# A helical minibinder against a DUF4102 domain

A serine, set just after a proline in a short turn between two strands, was the landmark of this site. The target was a DUF4102 domain-containing protein from Enterobacteriaceae, possibly a single domain of it, and the binder was an 88-residue minibinder with four helices. All structures and binding outcomes here were computational estimates, and none was measured.

Target sequence: MALTDLAIRHARLPGKAYRLSDCHGLYLQVNPSGSKLWYLKFRLGNKKNRMALGPYPLISLALAREKQADIRRLILEGINPAEKRREDKRGGEPL

Starting binder: SLRAALLNELMIFIDDQMNAIMAGRPSAEGIAFARALLDWYEDNVLSPREARRARRDYRRIMRAVRRGDVDALREIKREFEREIAAEQ

Modelled complex:
């Protein structure tokens, strides 16, 4: 069940938050306010994890899918994506 | 601009909370979403200086939310609207 940009644009606001699912654990949470945030569900061992990938439309459907693919590759390599993101941020010094 | 995008999201959050407060109590679901959104901005796009400013804005909003102070929320929203207009 793959999302399209058209489906996102026509998403209704029924007074309660809900999810629009794409593939491979990627979904868009739609809040009653109209704000939309990308999430990725994944597993590390037997533990379920969730990671925010950014707001729509700032993060497009295409970019969200790229981020999902990158994270999937890290998981296949045995790397925790959340720890990797923190390590990358700490490694960059603020100017 | 990035600041304007963030302020627009915060104004949406303010509107959501004002509606929820007038209906009885603040929206916990809306608060959780706003926190996740702010965390994402801080982790991915904001400089440390911008992040400190965003956290200050969020804390000011949350103080008004916890008090149920709709008038304070309207004032904060008007300030954000003026800031966005000044960028143009």
């Amino acid at each position: 069940m793959a999302l399209t940009d058209l489906a996102i644009r026509h998403a209704r606001l029924p007074g309660k938050a809900y999810r629009l699912s794409d593939c491979h654990g990627l979904y868009l949470q739609v809040n009653p306010s109209g704000s939309k945030l990308w999430y990725l569900k994944f597993r590390l061992g037997n533990k379920k994890n969730r990671m925010a990938l950014g707001p729509y439309p700032l993060i497009s459907l295409a970019l969200a899918r790229e981020k999902q693919a990158d994270i999937r590759r890290l998981i296949l390599e045995g790397i925790n994506p959340a720890e990797k993101r923190r390590e990358d941020k700490r490694g960059g010094e603020p100017l | 601009s990035l600041r304007a995008a963030l302020l627009n999201e915060l104004m949406i959050f303010i509107d959501d909370q004002m509606n929820a407060i007038m209906a009885g109590r603040p929206s916990a679901e809306g608060i959780a979403f706003a926190r996740a959104l702010l965390d994402w901005y801080e982790d991915n796009v904001l400089s440390p200086r911008e992040a400190r400013r965003a956290r200050r804005d969020y804390r000011r909003i949350m103080r008004a939310v916890r008090r149920g102070d709709v008038d304070a929320l309207r004032e904060i929203k008007r300030e954000f609207e003026r800031e966005i207009a000044a960028e143009q």

The starting binder could not be placed reliably on the target. Each variant made one substitution in the best design so far and was compared with it.

## The margins of the binding face

R3F replaced an arginine in binder helix 1, whose contacts were unknown without a dependable starting pose. The modelled interaction got stronger, and R3F was carried forward. F3 had no consistent target contact, so the contacts did not explain the gain.

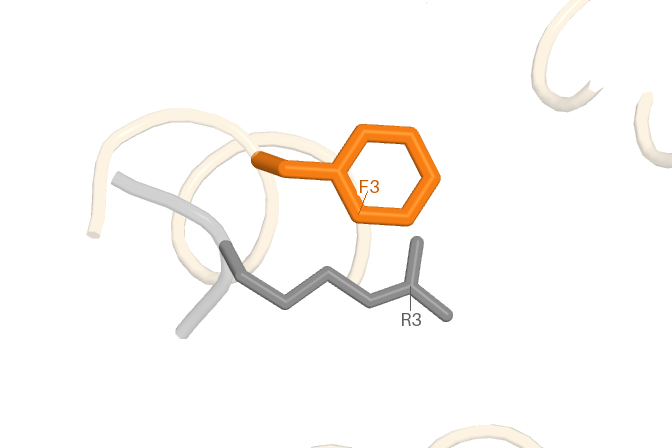
Binder substitution R3F, with the old side chain gray and the new one orange; target residues, blue in these close-ups, were too distant to draw here. These views use one predicted model apiece and draw its polar contacts as dashes; the text counts only contacts that most of the models share.

A28D put an aspartate in binder helix 2, where the alanine had no stable contact with the target. Predicted binding stayed about the same, and A28 was retained. The aspartate found no partner either, which probably made its charge unimportant.

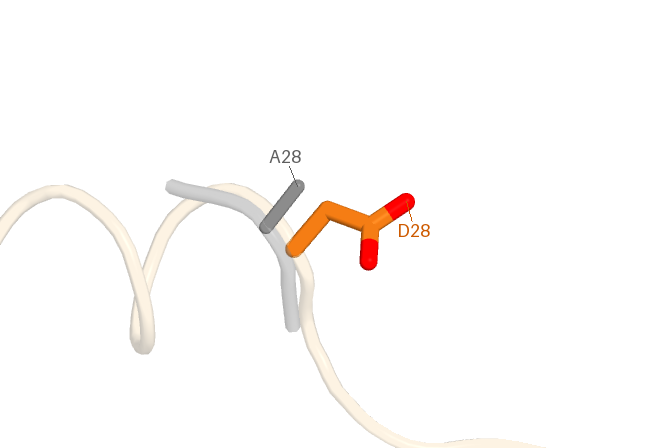
Binder substitution A28D, with no target residue near enough to show.

A32E, a turn further along, replaced another alanine that lacked a regular target partner. The modelled interaction hardly changed, and the substitution was set aside. E32 did form a salt bridge with target R50, but exposed charge pairs often barely repay the cost of displacing water, which may have been the case here.

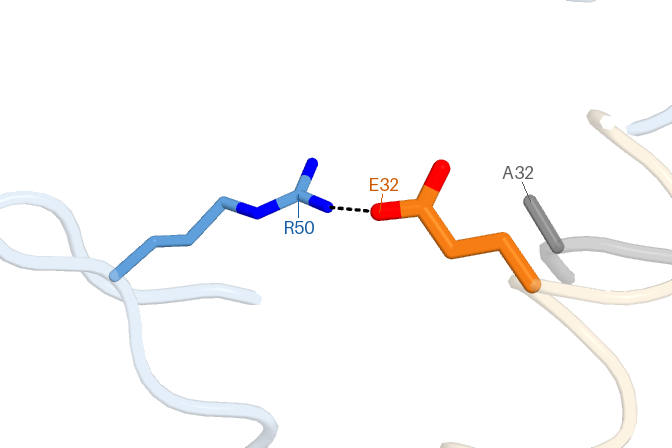
Binder substitution A32E beside target R50.

## The target's sheet and flanking loops

F33I exchanged a ring for a branched side chain in helix 2, where the phenylalanine lay against target strand residues N31, S35, K36 and L37. The modelled interaction got far weaker, and F33 stayed. The variant had no reliable pose, suggesting that isoleucine, though hydrophobic, could not cover the sheet as a broad, flat ring did.

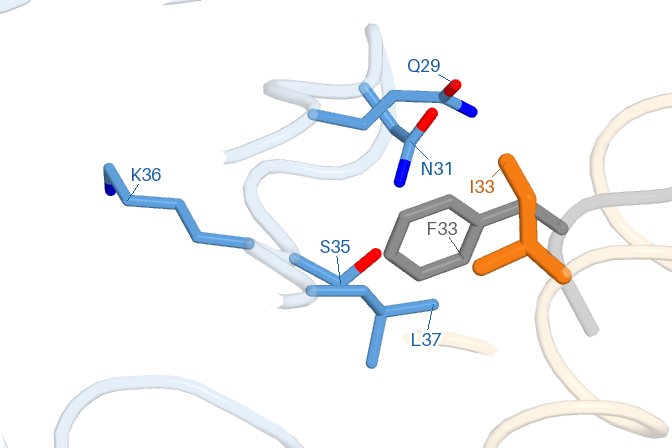
Binder substitution F33I with target Q29, N31, S35, K36 and L37.

L37F enlarged the binder's helix 2 leucine that rested on target P55. It was expected to hurt binding badly and was dropped. The binder's placement became uncertain, perhaps because the rigid ring did not fit where leucine had met the proline.

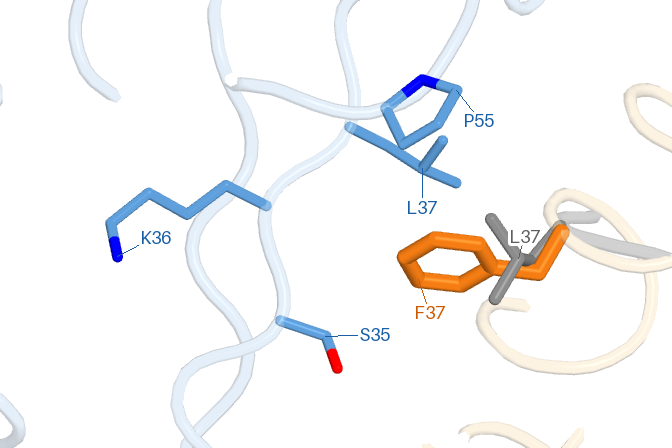
Binder substitution L37F with target S35, K36, L37 and P55.

Y41L removed an aromatic ring one turn later, which also lay against target P55. Predicted binding fell sharply, so the tyrosine was kept. No dependable pose remained to inspect. Aromatic faces pair well with proline rings, and leucine probably lacked the shape and reach to stand in.

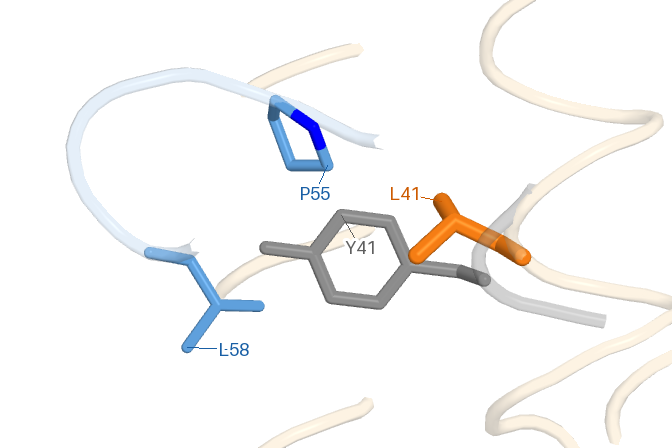
Binder substitution Y41L near target P55 and L58.

G30Q added a polar side chain to helix 2, where glycine had only grazed target N31. The modelled interaction held about level, and G30 remained. The glutamine brushed target N31 and P32, while binder D16 gained a hydrogen bond to target S33. These additions were apparently too small to matter.

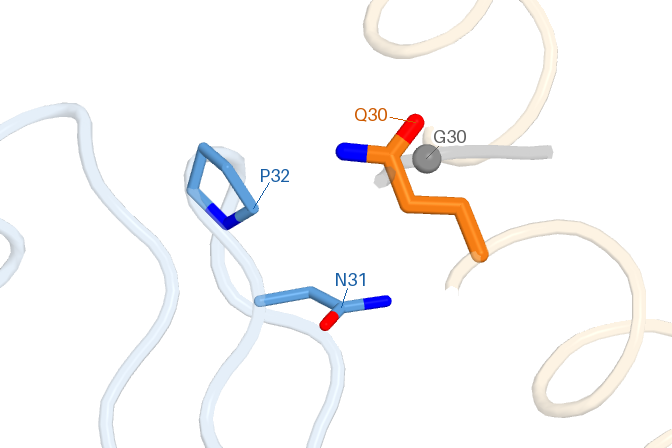
Binder substitution G30Q beside target N31 and P32.

E29W put a bulky aromatic in place of the helix 2 glutamate that leaned on target A17. This weakened the modelled interaction and was not kept. The variant could not be positioned with confidence, leaving open whether the added bulk or the lost charge was responsible.

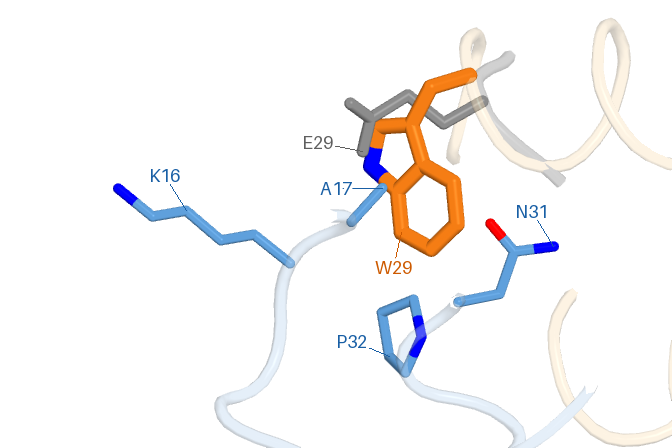
Binder substitution E29W with target K16, A17, N31 and P32.

E9F replaced the helix 1 glutamate that hydrogen-bonded to target S35. A large loss of binding was predicted, and E9 stayed. The complex had no well-defined arrangement. A phenylalanine side chain cannot replace that bond to serine, which was a plausible cause.

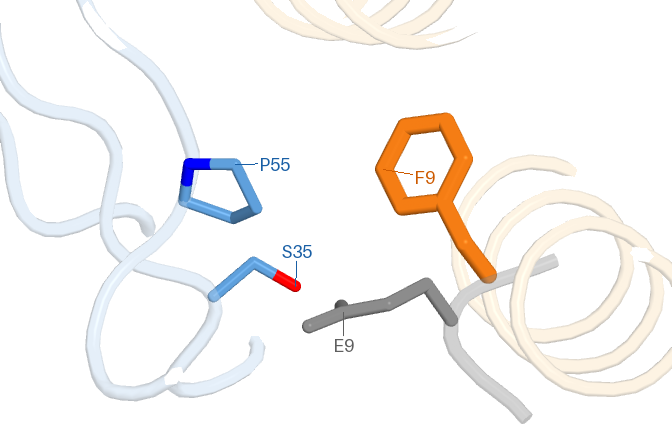
Binder substitution E9F with target S35 and P55.

A34G removed a methyl group from helix 2, at an alanine with no lasting target contact. The modelled interaction strengthened, and A34G joined R3F in the best design so far. G34 itself had no consistent contact, but binder D16 gained hydrogen bonds to both the backbone and the side chain of target S33. Glycine usually destabilizes a helix, yet here it may have let the helices settle so that D16 met the loop.

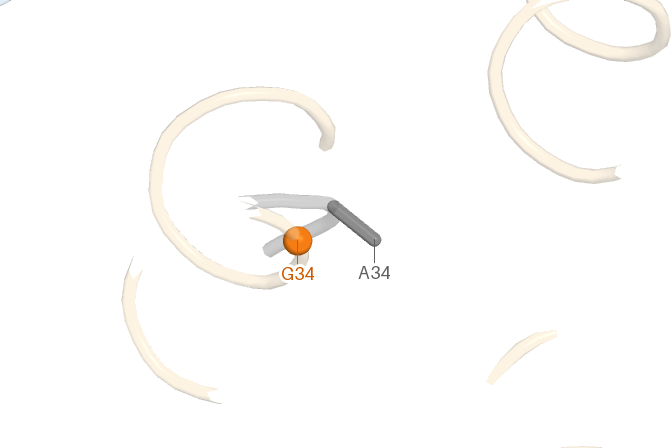
Binder substitution A34G, with no target residue within drawing range.

## The serine turn

D16E lengthened the helix 1 aspartate that sat against target P32 and S33 and hydrogen-bonded to the serine. The change was expected to hurt, and D16 was retained. E16 only skimmed target N31, P32 and S33, without the hydrogen bonds. Since the charge was unchanged, the extra methylene probably carried the carboxylate out of position.

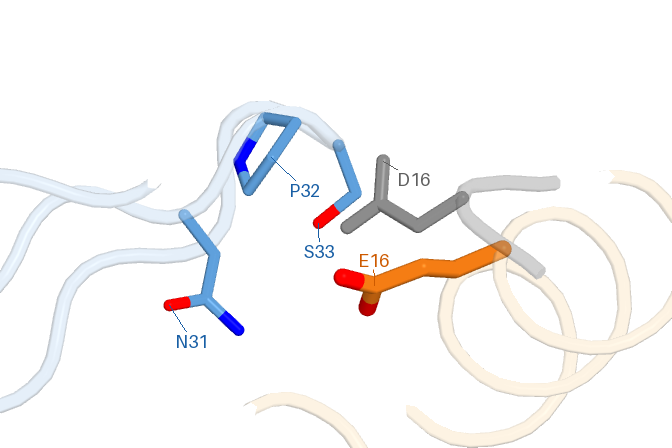
Binder substitution D16E beside target N31, P32 and S33.

I12L shifted the branch point of a helix 1 side chain that rested on target S33. The modelled interaction got much stronger, and I12L was carried forward with R3F and A34G. L12 fitted against target S33 and S35 and made a backbone hydrogen bond to S33, while binder E29 gained a salt bridge with target R50. Moving the branch away from the backbone may have let the helix seat better on the turn, with effects reaching helix 2.

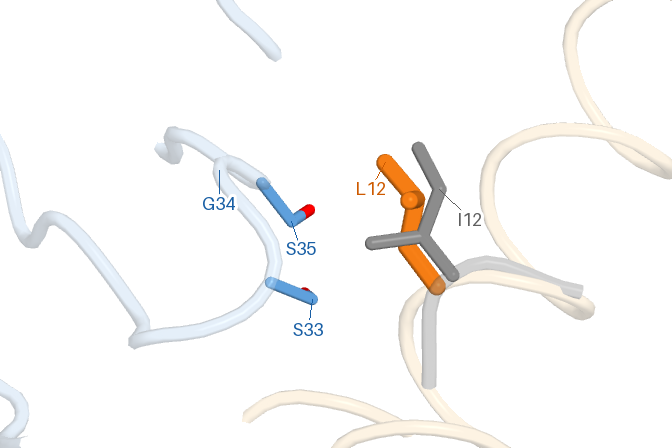
Binder substitution I12L with target S33, G34 and S35.

## The rim and the outer helices

L2F placed a ring near the start of helix 1, where leucine touched target L58. Predicted binding was essentially unchanged, so L2 stayed. F2 met the same residue, suggesting that either side chain could supply this hydrophobic contact.

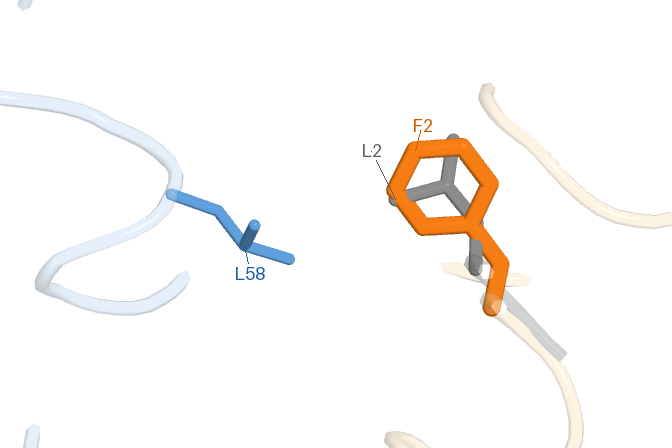
Binder substitution L2F next to target L58.

A32E was tried again in the updated binder, where the alanine lightly touched target Y39 and R50. The modelled interaction was about as strong as before, and A32 was kept. E32 formed a salt bridge with target R50 while binder E29 lost its own, so one glutamate seemed simply to take over from the other.

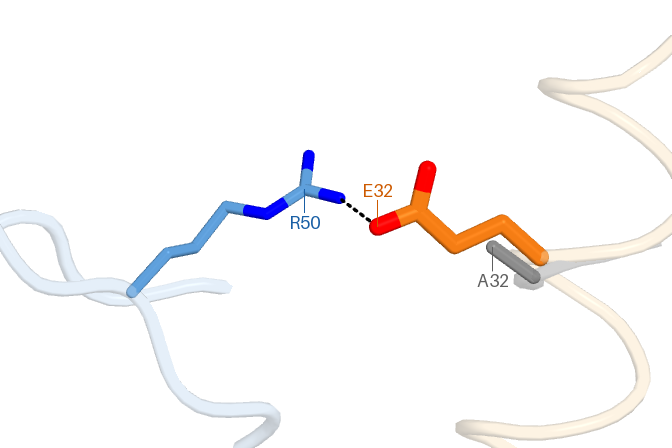
Binder substitution A32E, shown with target R50.

D57E lengthened an acidic side chain in binder helix 3 that had no persistent target contact. It was expected neither to help nor to hurt and was not adopted. E57 likewise had no regular partner, consistent with a position outside the interface.

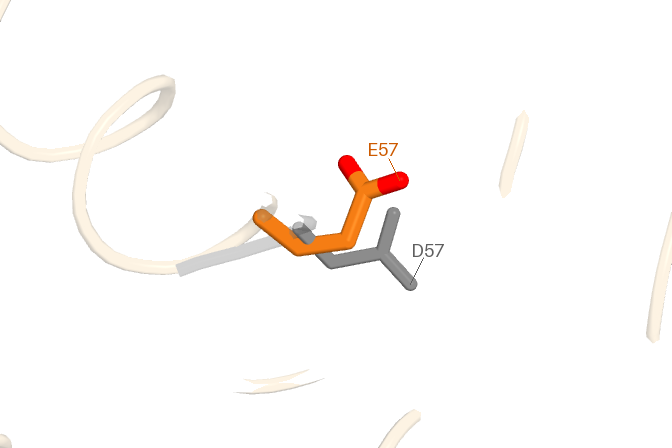
Binder substitution D57E, with no target residue close enough to appear.

I84V trimmed a helix 4 isoleucine that also lacked a stable contact with the target. Little changed in the modelled interaction, and I84 remained. The valine did not engage the target either, and the fold presumably tolerated the smaller side chain.

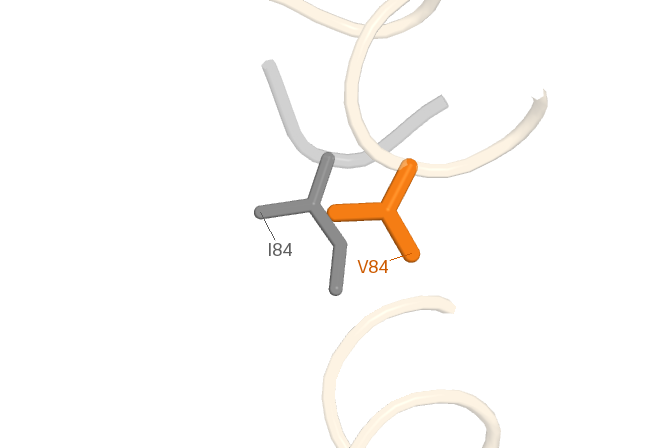
Binder substitution I84V, too far from the target for any of its residues to be drawn.

## Across the loops and sheet

D16L gave the binder a nonpolar side chain of similar size where aspartate had touched target S33 and bonded to its backbone and hydroxyl. The modelled interaction became far weaker, and the variant was discarded. L16 lay against target P32 and S33 without those hydrogen bonds, and binder L12 lost its backbone bond to S33 and its packing with S33 and S35. Together with D16E, this suggested that the position needed both polarity and a short reach.

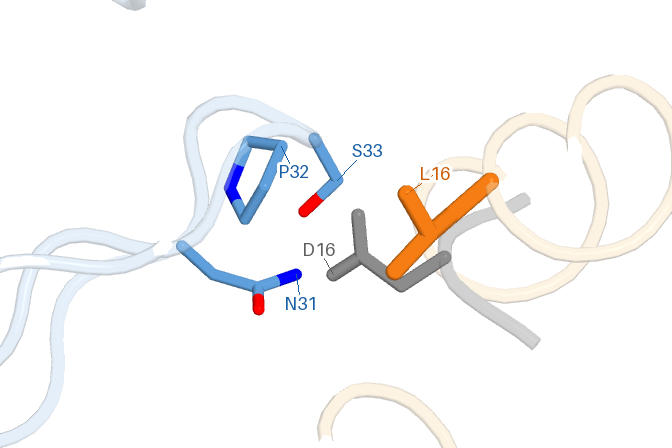
Binder substitution D16L beside target N31, P32 and S33.

L2W brought tryptophan to the helix 1 position where leucine contacted target L58. Predicted binding weakened, and the leucine was retained. W2 still rested on L58, so the contacts did not account for the loss. As phenylalanine had been tolerated, the larger ring system may have exceeded the available room.

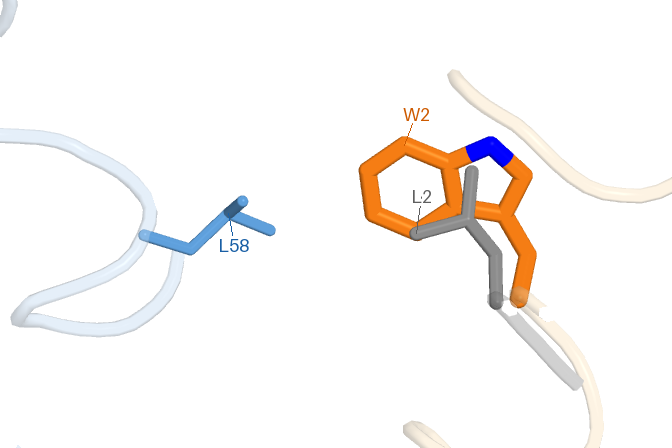
Binder substitution L2W near target L58, with the old binder superimposed on the new pose.

F33E introduced a charge where the binder's phenylalanine covered target Q29, N31, S35, K36 and L37. It was expected to hurt severely, and F33 stayed. E33 instead touched and hydrogen-bonded to target Q29 and Y39, while binder L12 and D16 lost their hydrogen bonds to target S33. Read alongside F33I, this implied that the ring both covered the sheet and helped hold helix 1 in register with the turn.

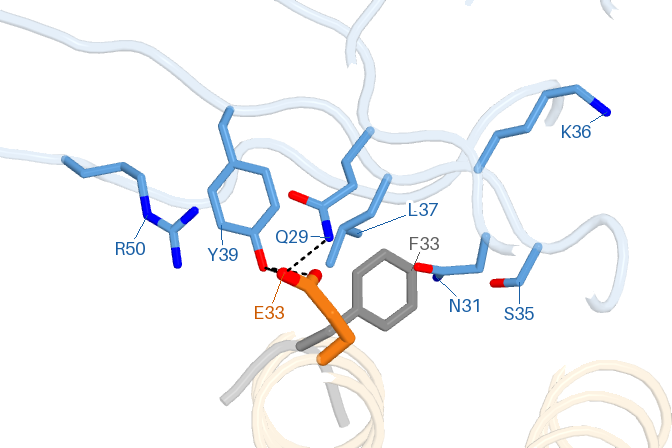
Binder substitution F33E with target Q29, N31, S35, K36, L37, Y39 and R50.

## The whole interface

The best design overall carried R3F, I12L and A34G. Its modelled interaction was far stronger than that of the starting binder, and its interface was predicted with confidence.

Final binder: SLFAALLNELMLFIDDQMNAIMAGRPSAEGIAFGRALLDWYEDNVLSPREARRARRDYRRIMRAVRRGDVDALREIKREFEREIAAEQ

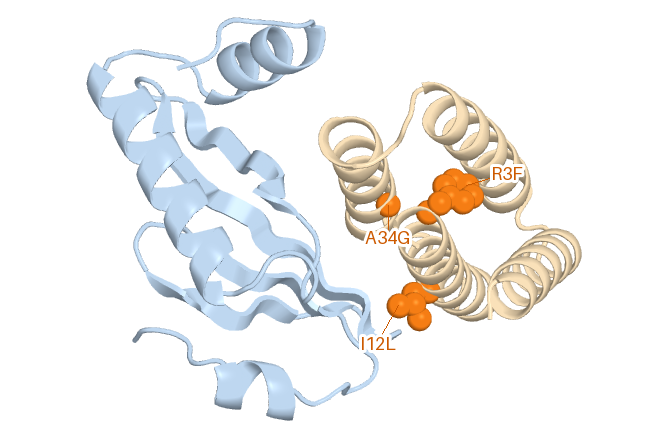
The final complex, with the target pale blue, the binder pale orange and the side chains changed by R3F, I12L and A34G as orange spheres.

At the target's S33 turn, the predictions favored a precise fit from binder helix 1: a short hydrogen-bonding aspartate at 16, leucine rather than isoleucine at 12, and glutamate at 9 to reach target S35. From helix 2, they favored a flat phenylalanine ring at 33 over the sheet, with leucine at 37 and aromatic tyrosine at 41 against target P55. Binder position 2 accepted leucine or phenylalanine against target L58. Binder F3 and G34 were also preferred, apparently for indirect reasons.

Binder E29 paired with target R50, and a second glutamate at 32 added no predicted benefit. Binder W40 hydrogen-bonded to the backbone of target L53 and lay across L53, G54, P55, L58 and I59, while binder D43 formed a salt bridge with target K89. Neither W40 nor D43 was varied, so their importance was inferred from contacts alone.

The predictions disfavored tryptophan at binder positions 2 and 29, phenylalanine at 9 and 37, loss of the ring at 33 or 41, and a longer or nonpolar side chain at 16. Overall, they favored well-placed polar groups at the serine turn and closely fitted hydrophobic side chains on the sheet and the P55 loop.